An exposed β-strand poses a particular chemical problem: its backbone offers hydrogen bonds to any strand that lines up with it, so a selective partner must also suit the side chains around it. On this target, a bacterial LpdD-like chaperone-like domain-containing protein, those neighbors belong to a loop and a helix that mix charged, polar and hydrophobic groups.

Target sequence: MNGPSTSSGRTDSKGFSEEYLKTIGAGRTRLSLSVRSLGDGILACIYNENAHIGAVAVAEYDSRENRTSTSVITRLGHKDDAIAQRAAYLITKQTKHPSCVIAGAHLDGITDKEIQQLLENAEVLVKECLENYFKSRSFLAD

Starting binder, an 80-residue minibinder: QNLKNYQFTLTKHVDDDGYVLYILSVTDEDGDVYKYKVFVKPNDDVDDDDIIEKFIEVVAENPEDARYLREALRRKFGIR

This is the structural model for those sequences.
Amino acid sequence: MNGPSTSSGRTDSKGFSEEYLKTIGAGRTRLSLSVRSLGDGILACIYNENAHIGAVAVAEYDSRENRTSTSVITRLGHKDDAIAQRAAYLITKQTKHPSCVIAGAHLDGITDKEIQQLLENAEVLVKECLENYFKSRSFLAD
Amino acid sequence: QNLKNYQFTLTKHVDDDGYVLYILSVTDEDGDVYKYKVFVKPNDDVDDDDIIEKFIEVVAENPEDARYLREALRRKFGIR
């Protein structure tokens, strides 16, 4: 059922292991999402075949203000910051748990249409993960 | 959402070694906060306009929002 994992998604419930992997799309906009837990936090990577660290986003939820705050560290010349930001925001907004997303989906000569498709693919990956993985864990208990 | 209802804060910090940290903080209509941080090395050929265009690339969803945001951010840096 779960993708390429040769390691369990859970080892002693306190281990640090990959718990979810999914790939969608085709051609230049093919995109993968890898997710694991770190304590109550969620670590994710969104990448293609030219994986790299293009941007990092961290999101947290403040229940007193009912506020999701997302911070993005980006590198000039990379367009991964929109992917990282959107993913971290969605995960934390839905789960109310902190998240950290690393995005690295390089495309030479990327077009506006390809940027849109990557963003759509990233959103689909995240929403599927929220529905199919986080729902079976206490992250979505509300 | 209407970008005109968002709140923006743009800051620039230069350390003793010439590294520059740019931070754009955006608060949307729902009160959610987005912070975009760009770290620039001393030997990079990058100016404030390059950073503004990067932030526009990330935040604006259409040409009209891009135009509005460019004018707003240029005012923050004192650029015409």
């Amino acid at each position: 059922m779960n993708g390429p994992s040769t390691s369990s998604g859970r080892t002693d419930s306190k281990g640090f292991s990959e718990e979810y992997l999914k790939t969608i799309g085709a051609g230049r906009t093919r995109l993968s999402l890898s997710v694991r837990s770190l304590g109550d936090g969620i670590l994710a990577c969104i990448y293609n075949e030219n994986a790299h660290i293009g941007a990092v986003a961290v999101a947290e939820y403040d229940s007193r203000e009912n506020r999701t705050s997302t911070s993005v560290i980006t590198r000039l010349g990379h367009k991964d910051d929109a992917i990282a930001q959107r993913a971290a925001y969605l995960i934390t907004k839905q789960t109310k748990h902190p998240s950290c997303v690393i995005a690295g989906a390089h495309l030479d000569g990327i077009t506006d249409k390809e940027i849109q498709q990557l963003l759509e693919n990233a959103e689909v990956l995240v929403k599927e993960c929220l529905e199919n993985y986080f729902k079976s864990r206490s992250f979505l208990a509300d | 959402q209407n970008l005109k209802n968002y709140q923006f804060t743009l800051t620039k910090h230069v350390d003793d070694d010439g590294y520059v940290l740019y931070i754009l903080s955006v608060t949307d209509e729902d009160g959610d906060v987005y912070k975009y941080k760009v770290f620039v090395k001393p030997n990079d050929d990058v100016d404030d306009d390059d950073i503004i265009e990067k932030f526009i690339e990330v935040v604006a969803e259409n040409p009209e929002d891009a135009r509005y945001l460019r004018e707003a951010l240029r005012r923050k840096f004192g650029i015409r």

In the starting model, the binder's third strand pairs with the target backbone from T68 to T74, while its first helix reaches target L76 and D81. All structures and outcomes here come from computation, not from experiment. Each mutant is made from the running best and compared with it.

The first mutation is D44E, at a binder loop residue with no consistent target contact. The mutant's predicted hold on the target is neither firmer nor looser, and the starting design stays. The longer glutamate only grazes target L76, whose hydrocarbon has little to offer a carboxylate.

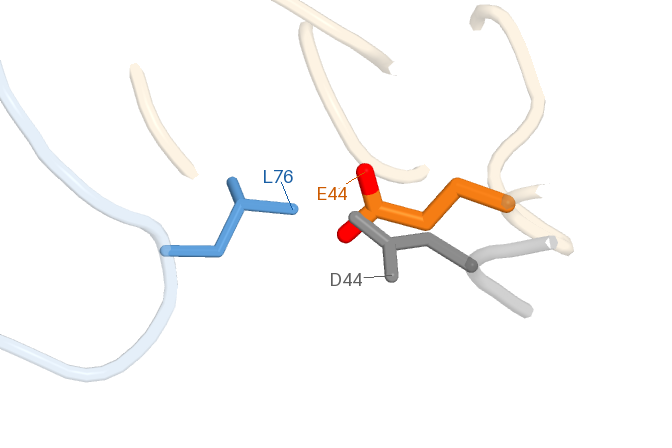
D44E beside target L76, with the old side chain in gray, the new one in orange and the target's residues in blue. Dashes in these pictures mark polar contacts in a single prediction; the description keeps to bonds found in a majority of the models.

The next mutant combines V46T, K54D and E57A. Binder V46, in a loop, rests on target L76. In the helix, E57 meets target K79, while K54 touches L76, hydrogen-bonds to the H78 backbone and forms a salt bridge with D81. These mutations would probably compromise binding, and no reliable complex emerges. Placing an aspartate opposite D81 is a plausible cause, though the three effects cannot be separated.

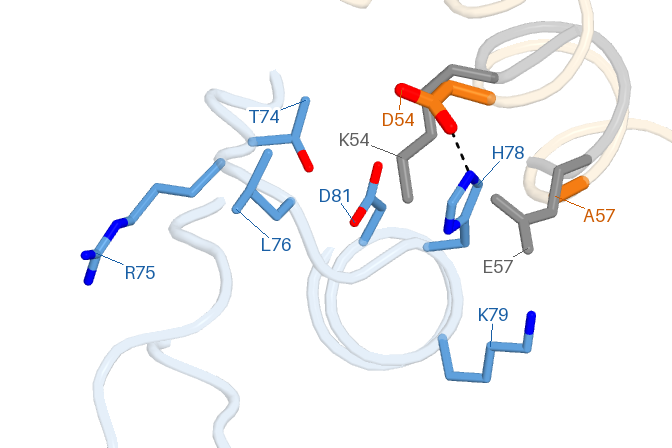
K54D and E57A near target L76, H78, K79 and D81.

Y34T replaces a tyrosine of the binder's pairing strand that lies against target Q85 and Y89. This mutant is predicted to bind far better and becomes the running best. Threonine contacts target T70 and Q85 and hydrogen-bonds to the latter; binder D30 also gains a salt bridge with target K93, while a few strand contacts lapse. A small, β-branched, polar residue seems to fit here better than a large ring.

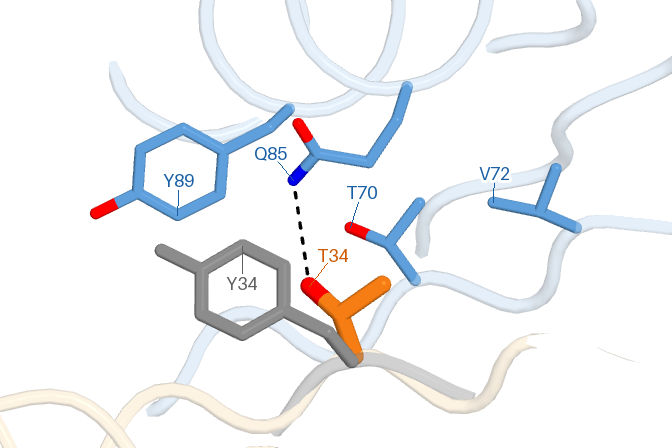
Y34T among target T70, V72, Q85 and Y89.

Y36F removes the hydroxyl from a neighboring strand residue that lies on target V72 and Q85. The mutant is expected to lose affinity and is set aside. Phenylalanine touches the same two residues, so the contacts do not explain the loss.

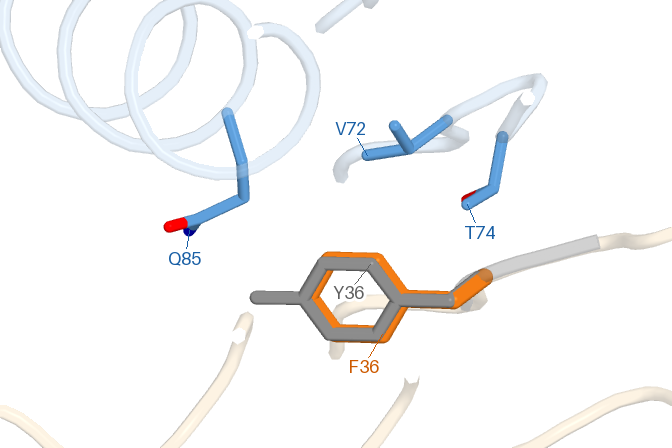
Y36F with target V72, T74 and Q85.

D32W, K35Q and V38I all alter the pairing strand. Binder D32 hydrogen-bonds to target Y89 and the T68 backbone and forms a salt bridge with K93. K35 pairs through its backbone with target T70 and V72, and V38 touches T74 and L76. Modelled recognition is far poorer, with no trustworthy placement of the binder. Tryptophan cannot reproduce the carboxylate's interactions, which may account for much of the loss.

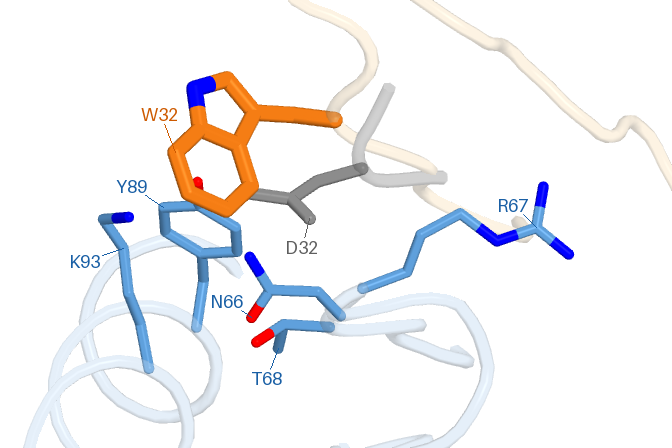
D32W near target T68, Y89 and K93.

Another mutant carries G31E, T34H, K54Y and V58N. Binder G31 grazes target R67, T34 bonds to Q85, K54 bonds to H78 and D81, and the helix residue V58 lies against D81 and A82. The complex is predicted to form less readily. E31 makes a backbone hydrogen bond to R67, H34 bonds to T70 and Q85, and both Y54 and N58 bond to D81. However, the salt bridges from binder positions 54 and 30 disappear, and neutral hydrogen bonds may be inadequate replacements.

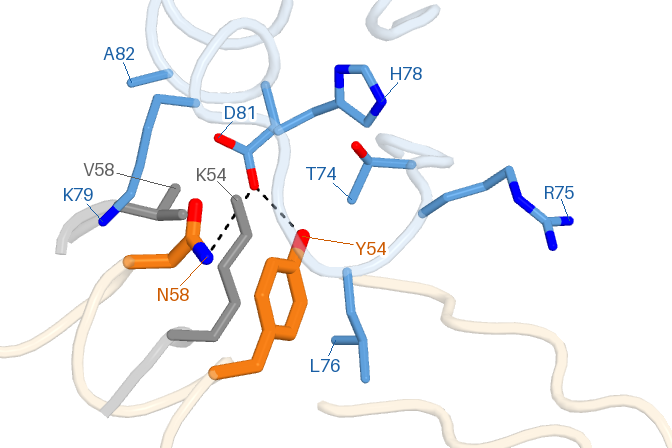
K54Y and V58N near target T74, L76, D81 and A82.

K37Y changes a strand residue whose backbone pairs with target V72 and T74. Its computed hold is firmer, so Y37 joins T34 in the running best. The pairing persists, with a further backbone hydrogen bond to T74, and the tyrosine lies against target I73. An aromatic ring probably covers this hydrophobic side chain better than a flexible, charged lysine does.

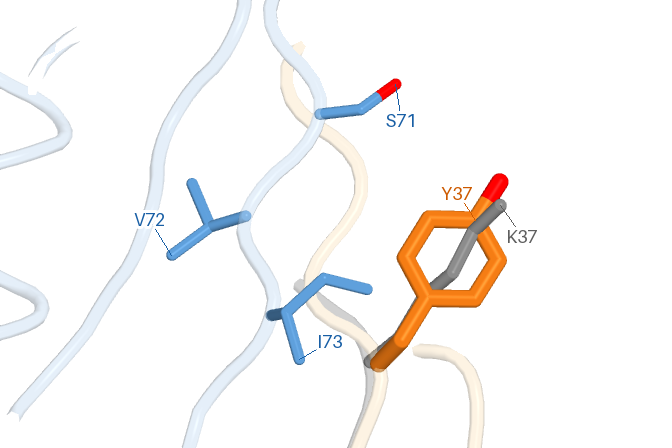
K37Y beside target S71, V72 and I73.

D32E, Y36K and K54M are tested together. Binder D32 engages target T68, Y89 and K93, Y36 covers V72 and Q85, and K54 spans L76, H78 and D81. Binding would probably be severely compromised, and the model finds no dependable arrangement. Lengthening the acid, putting a charge beside V72 and removing the partner charge for D81 could each contribute.

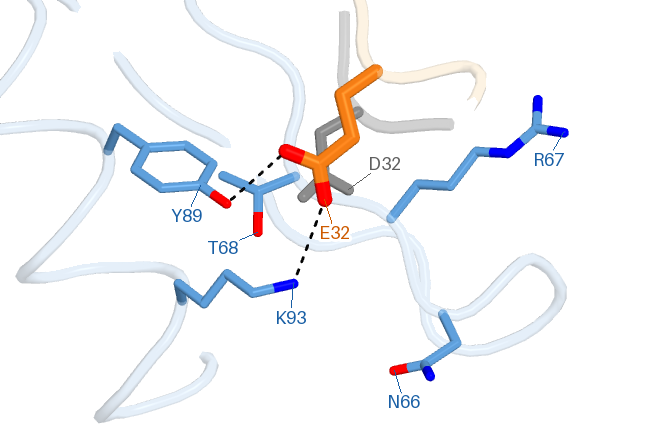
D32E near target T68, Y89 and K93.

Next come K35R, V38L and V58A. The backbone of binder K35 pairs with target T70 and V72, V38 touches L76, and V58 touches D81. The mutant is predicted to bind better, and all three mutations are carried forward. R35 preserves the pairing, L38 extends across target T74, R75 and L76, and A58 only brushes D81 and A82. Binder K54 gains hydrogen bonds to T74 and the R75 backbone, although Y37 leaves I73. A closer fit around the target loop may explain the combined gain.

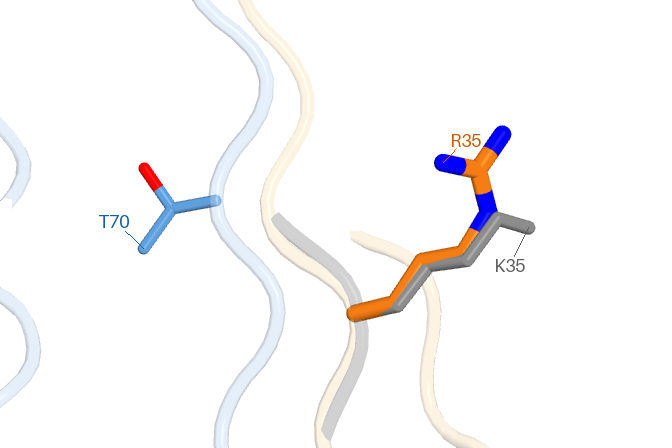
K35R beside target T70.

G31R, Y37F and L38I follow. Binder G31 makes a backbone hydrogen bond to target R67, Y37 touches S71 while pairing with V72 and T74, and L38 covers the loop from T74 to L76. A large loss of affinity is expected, and the binder cannot be placed with confidence. Isoleucine's branching or the missing tyrosine hydroxyl might disturb the fit, but this mutant cannot identify the cause.

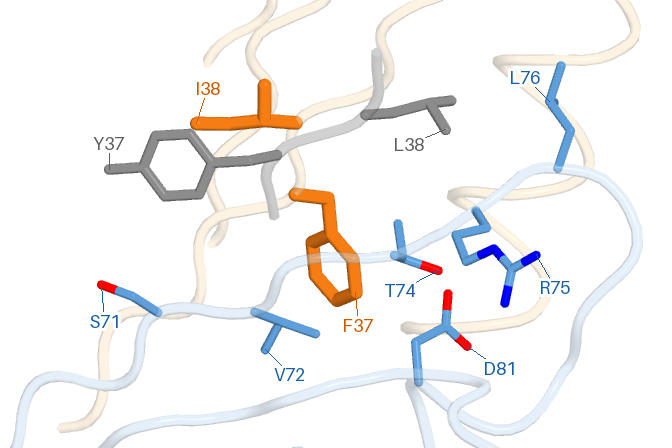
L38I and Y37F, laid onto the earlier design's pose, near target S71, V72, T74, R75 and L76.

The following mutant combines V33I, R35M, Y36F and E57G. Binder V33 and R35 pair with the target backbone at T68, T70 and V72, Y36 covers V72 and Q85, and E57 grazes K79 and A82. Predicted recognition is better, and the running best takes all four. The strand contacts of the mutated residues persist, G57 brushes A82, and binder V40 and D44 now touch target L76, whose fuller burial may help. Y36F was unfavorable alone in an earlier background, so its effect either depends on context or is outweighed here.

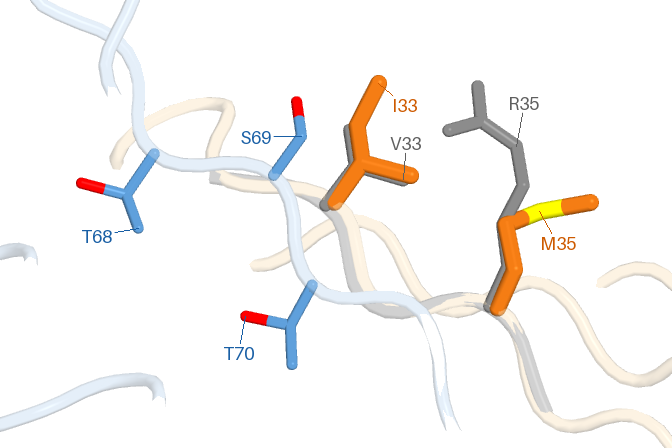
V33I and R35M along target T68, S69 and T70.

I33R puts a charge on a binder residue whose backbone pairs with target T68 and T70. The complex is expected to form about as readily, and I33 stays. The pairing survives even with the arginine close to the like charge of target R67, suggesting that this position works mainly through its backbone.

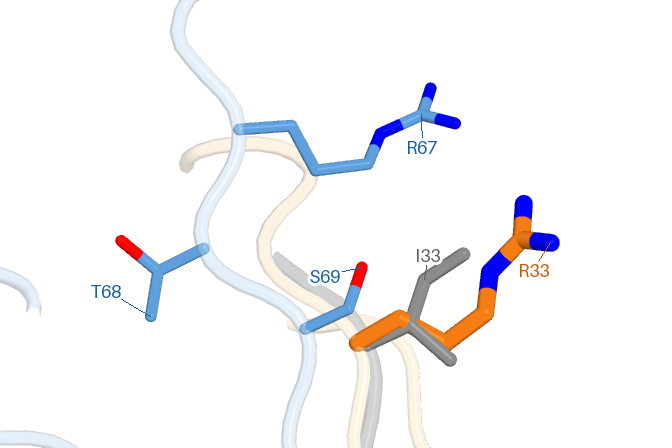
I33R beside target R67, T68 and S69.

G31R is now tested alone, replacing the glycine whose backbone bonds to target R67. The modelled hold is essentially unchanged, and G31 stays. Arginine keeps that bond and gains a salt bridge and a hydrogen bond with target E65, but its closeness to R67 may cancel the benefit. This tolerance points toward Y37F or L38I as the source of the earlier triple mutant's loss, although the background has changed.

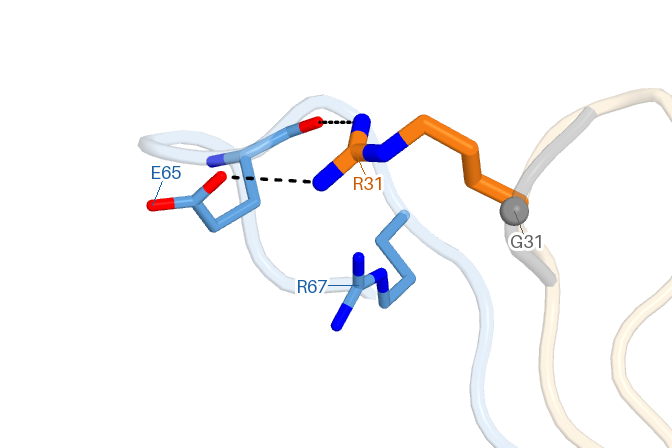
G31R with target E65 and R67.

G31D, D32K and I33L alter consecutive binder residues. G31 bonds to target R67, D32 to T68, Y89 and K93, and I33 to the T68 and T70 backbone. Binding would probably be greatly weakened. D31 merely touches R67, while L33 keeps its pairing and reaches S69. K32 retains only a contact with Y89, and binder T34 loses its hydrogen bond to Q85. Reversing the charge opposite K93 is the likeliest cause.

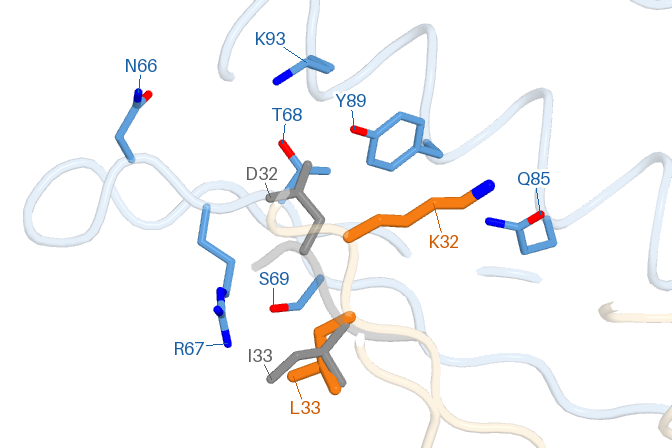
D32K and I33L near target T68, S69, Y89 and K93.

D30P, F36L and Y37L come next. Binder D30, in a loop, grazes target Y89 and K93, F36 covers V72 and Q85, and Y37 pairs with V72 and T74. The mutant is predicted to bind far worse. P30 makes no lasting contact, and L37 keeps the pairing. L36 touches only V72, while binder T34 loses its T70 contact and its Q85 hydrogen bond. The ring at position 36 may help seat the strand against the target helix.

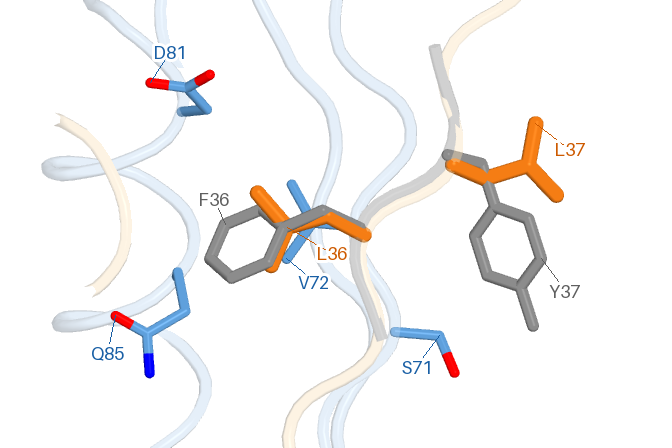
Y37L and F36L near target S71, V72, D81 and Q85.

G31Y, T34V and V40A change three strand residues: binder G31 bonds to target R67, T34 touches T70 and bonds to Q85, and V40 rests on L76. Affinity is expected to fall sharply. Y31 keeps the backbone bond, but A40 no longer reaches L76. Valine, though shaped like threonine, lacks the hydroxyl needed to bond to Q85. Either loss could matter.

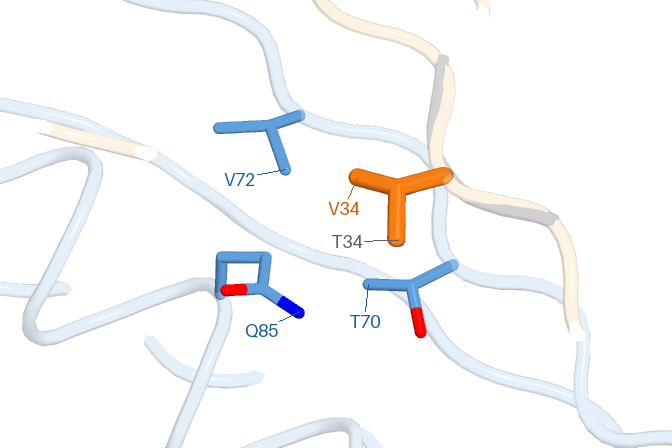
T34V among target T70, V72 and Q85.

A58F enlarges a binder helix residue that only brushes target D81, A82 and R86. Computed recognition is far poorer. The ring lies against D81 and A82, and binder I51 gains contact with L76, but T34 loses its bond to Q85 and D44 leaves L76. The added bulk probably shifts the binder out of its preferred seating.

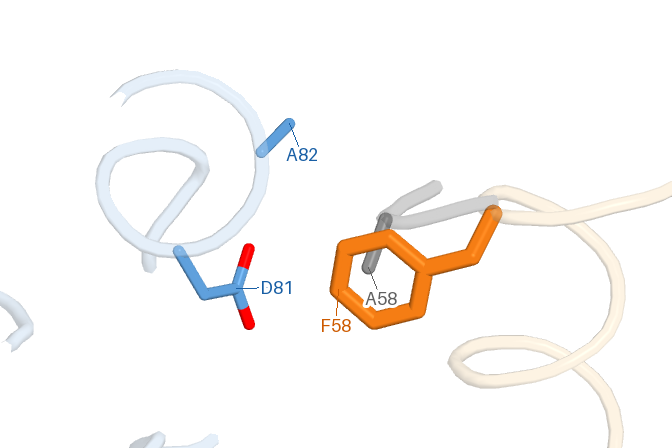
A58F against target D81 and A82.

The best design overall carries V33I, Y34T, K35M, Y36F, K37Y, V38L, E57G and V58A. Its interface is modelled with confidence, and it is predicted to bind far better than the starting binder.

Final sequence: QNLKNYQFTLTKHVDDDGYVLYILSVTDEDGDITMFYLFVKPNDDVDDDDIIEKFIGAVAENPEDARYLREALRRKFGIR

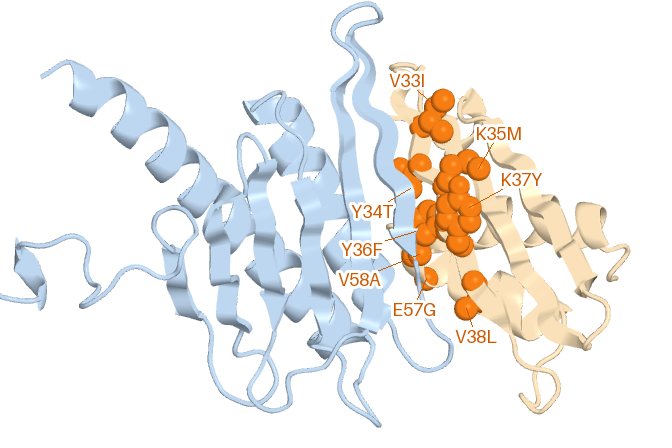
The final complex, with the target in pale blue, the binder in pale orange and the side chains that differ from the start as orange spheres.

For this target, the predictions favor a strand that pairs with T68 through T74 using the backbones of binder positions 33, 35 and 37. Positions 31 and 33 each tolerate arginine, while tyrosine is preferred to lysine at 37. The clearest side-chain preference is for threonine at 34, small and able to hydrogen-bond to target Q85. Beside it, the better designs keep an aromatic ring at 36 over target V72 and Q85, and they surround target L76 with hydrophobic residues at 38, 40 and 46.

Two charges flank this core: binder D32 facing target Y89 and K93, and binder K54 facing target D81. Every mutant that replaces either is predicted to bind worse, though always alongside other mutations. The predictions therefore favor keeping both charges, avoiding a bulky side chain at 58, and avoiding changes that break the hydrogen bond between binder T34 and target Q85.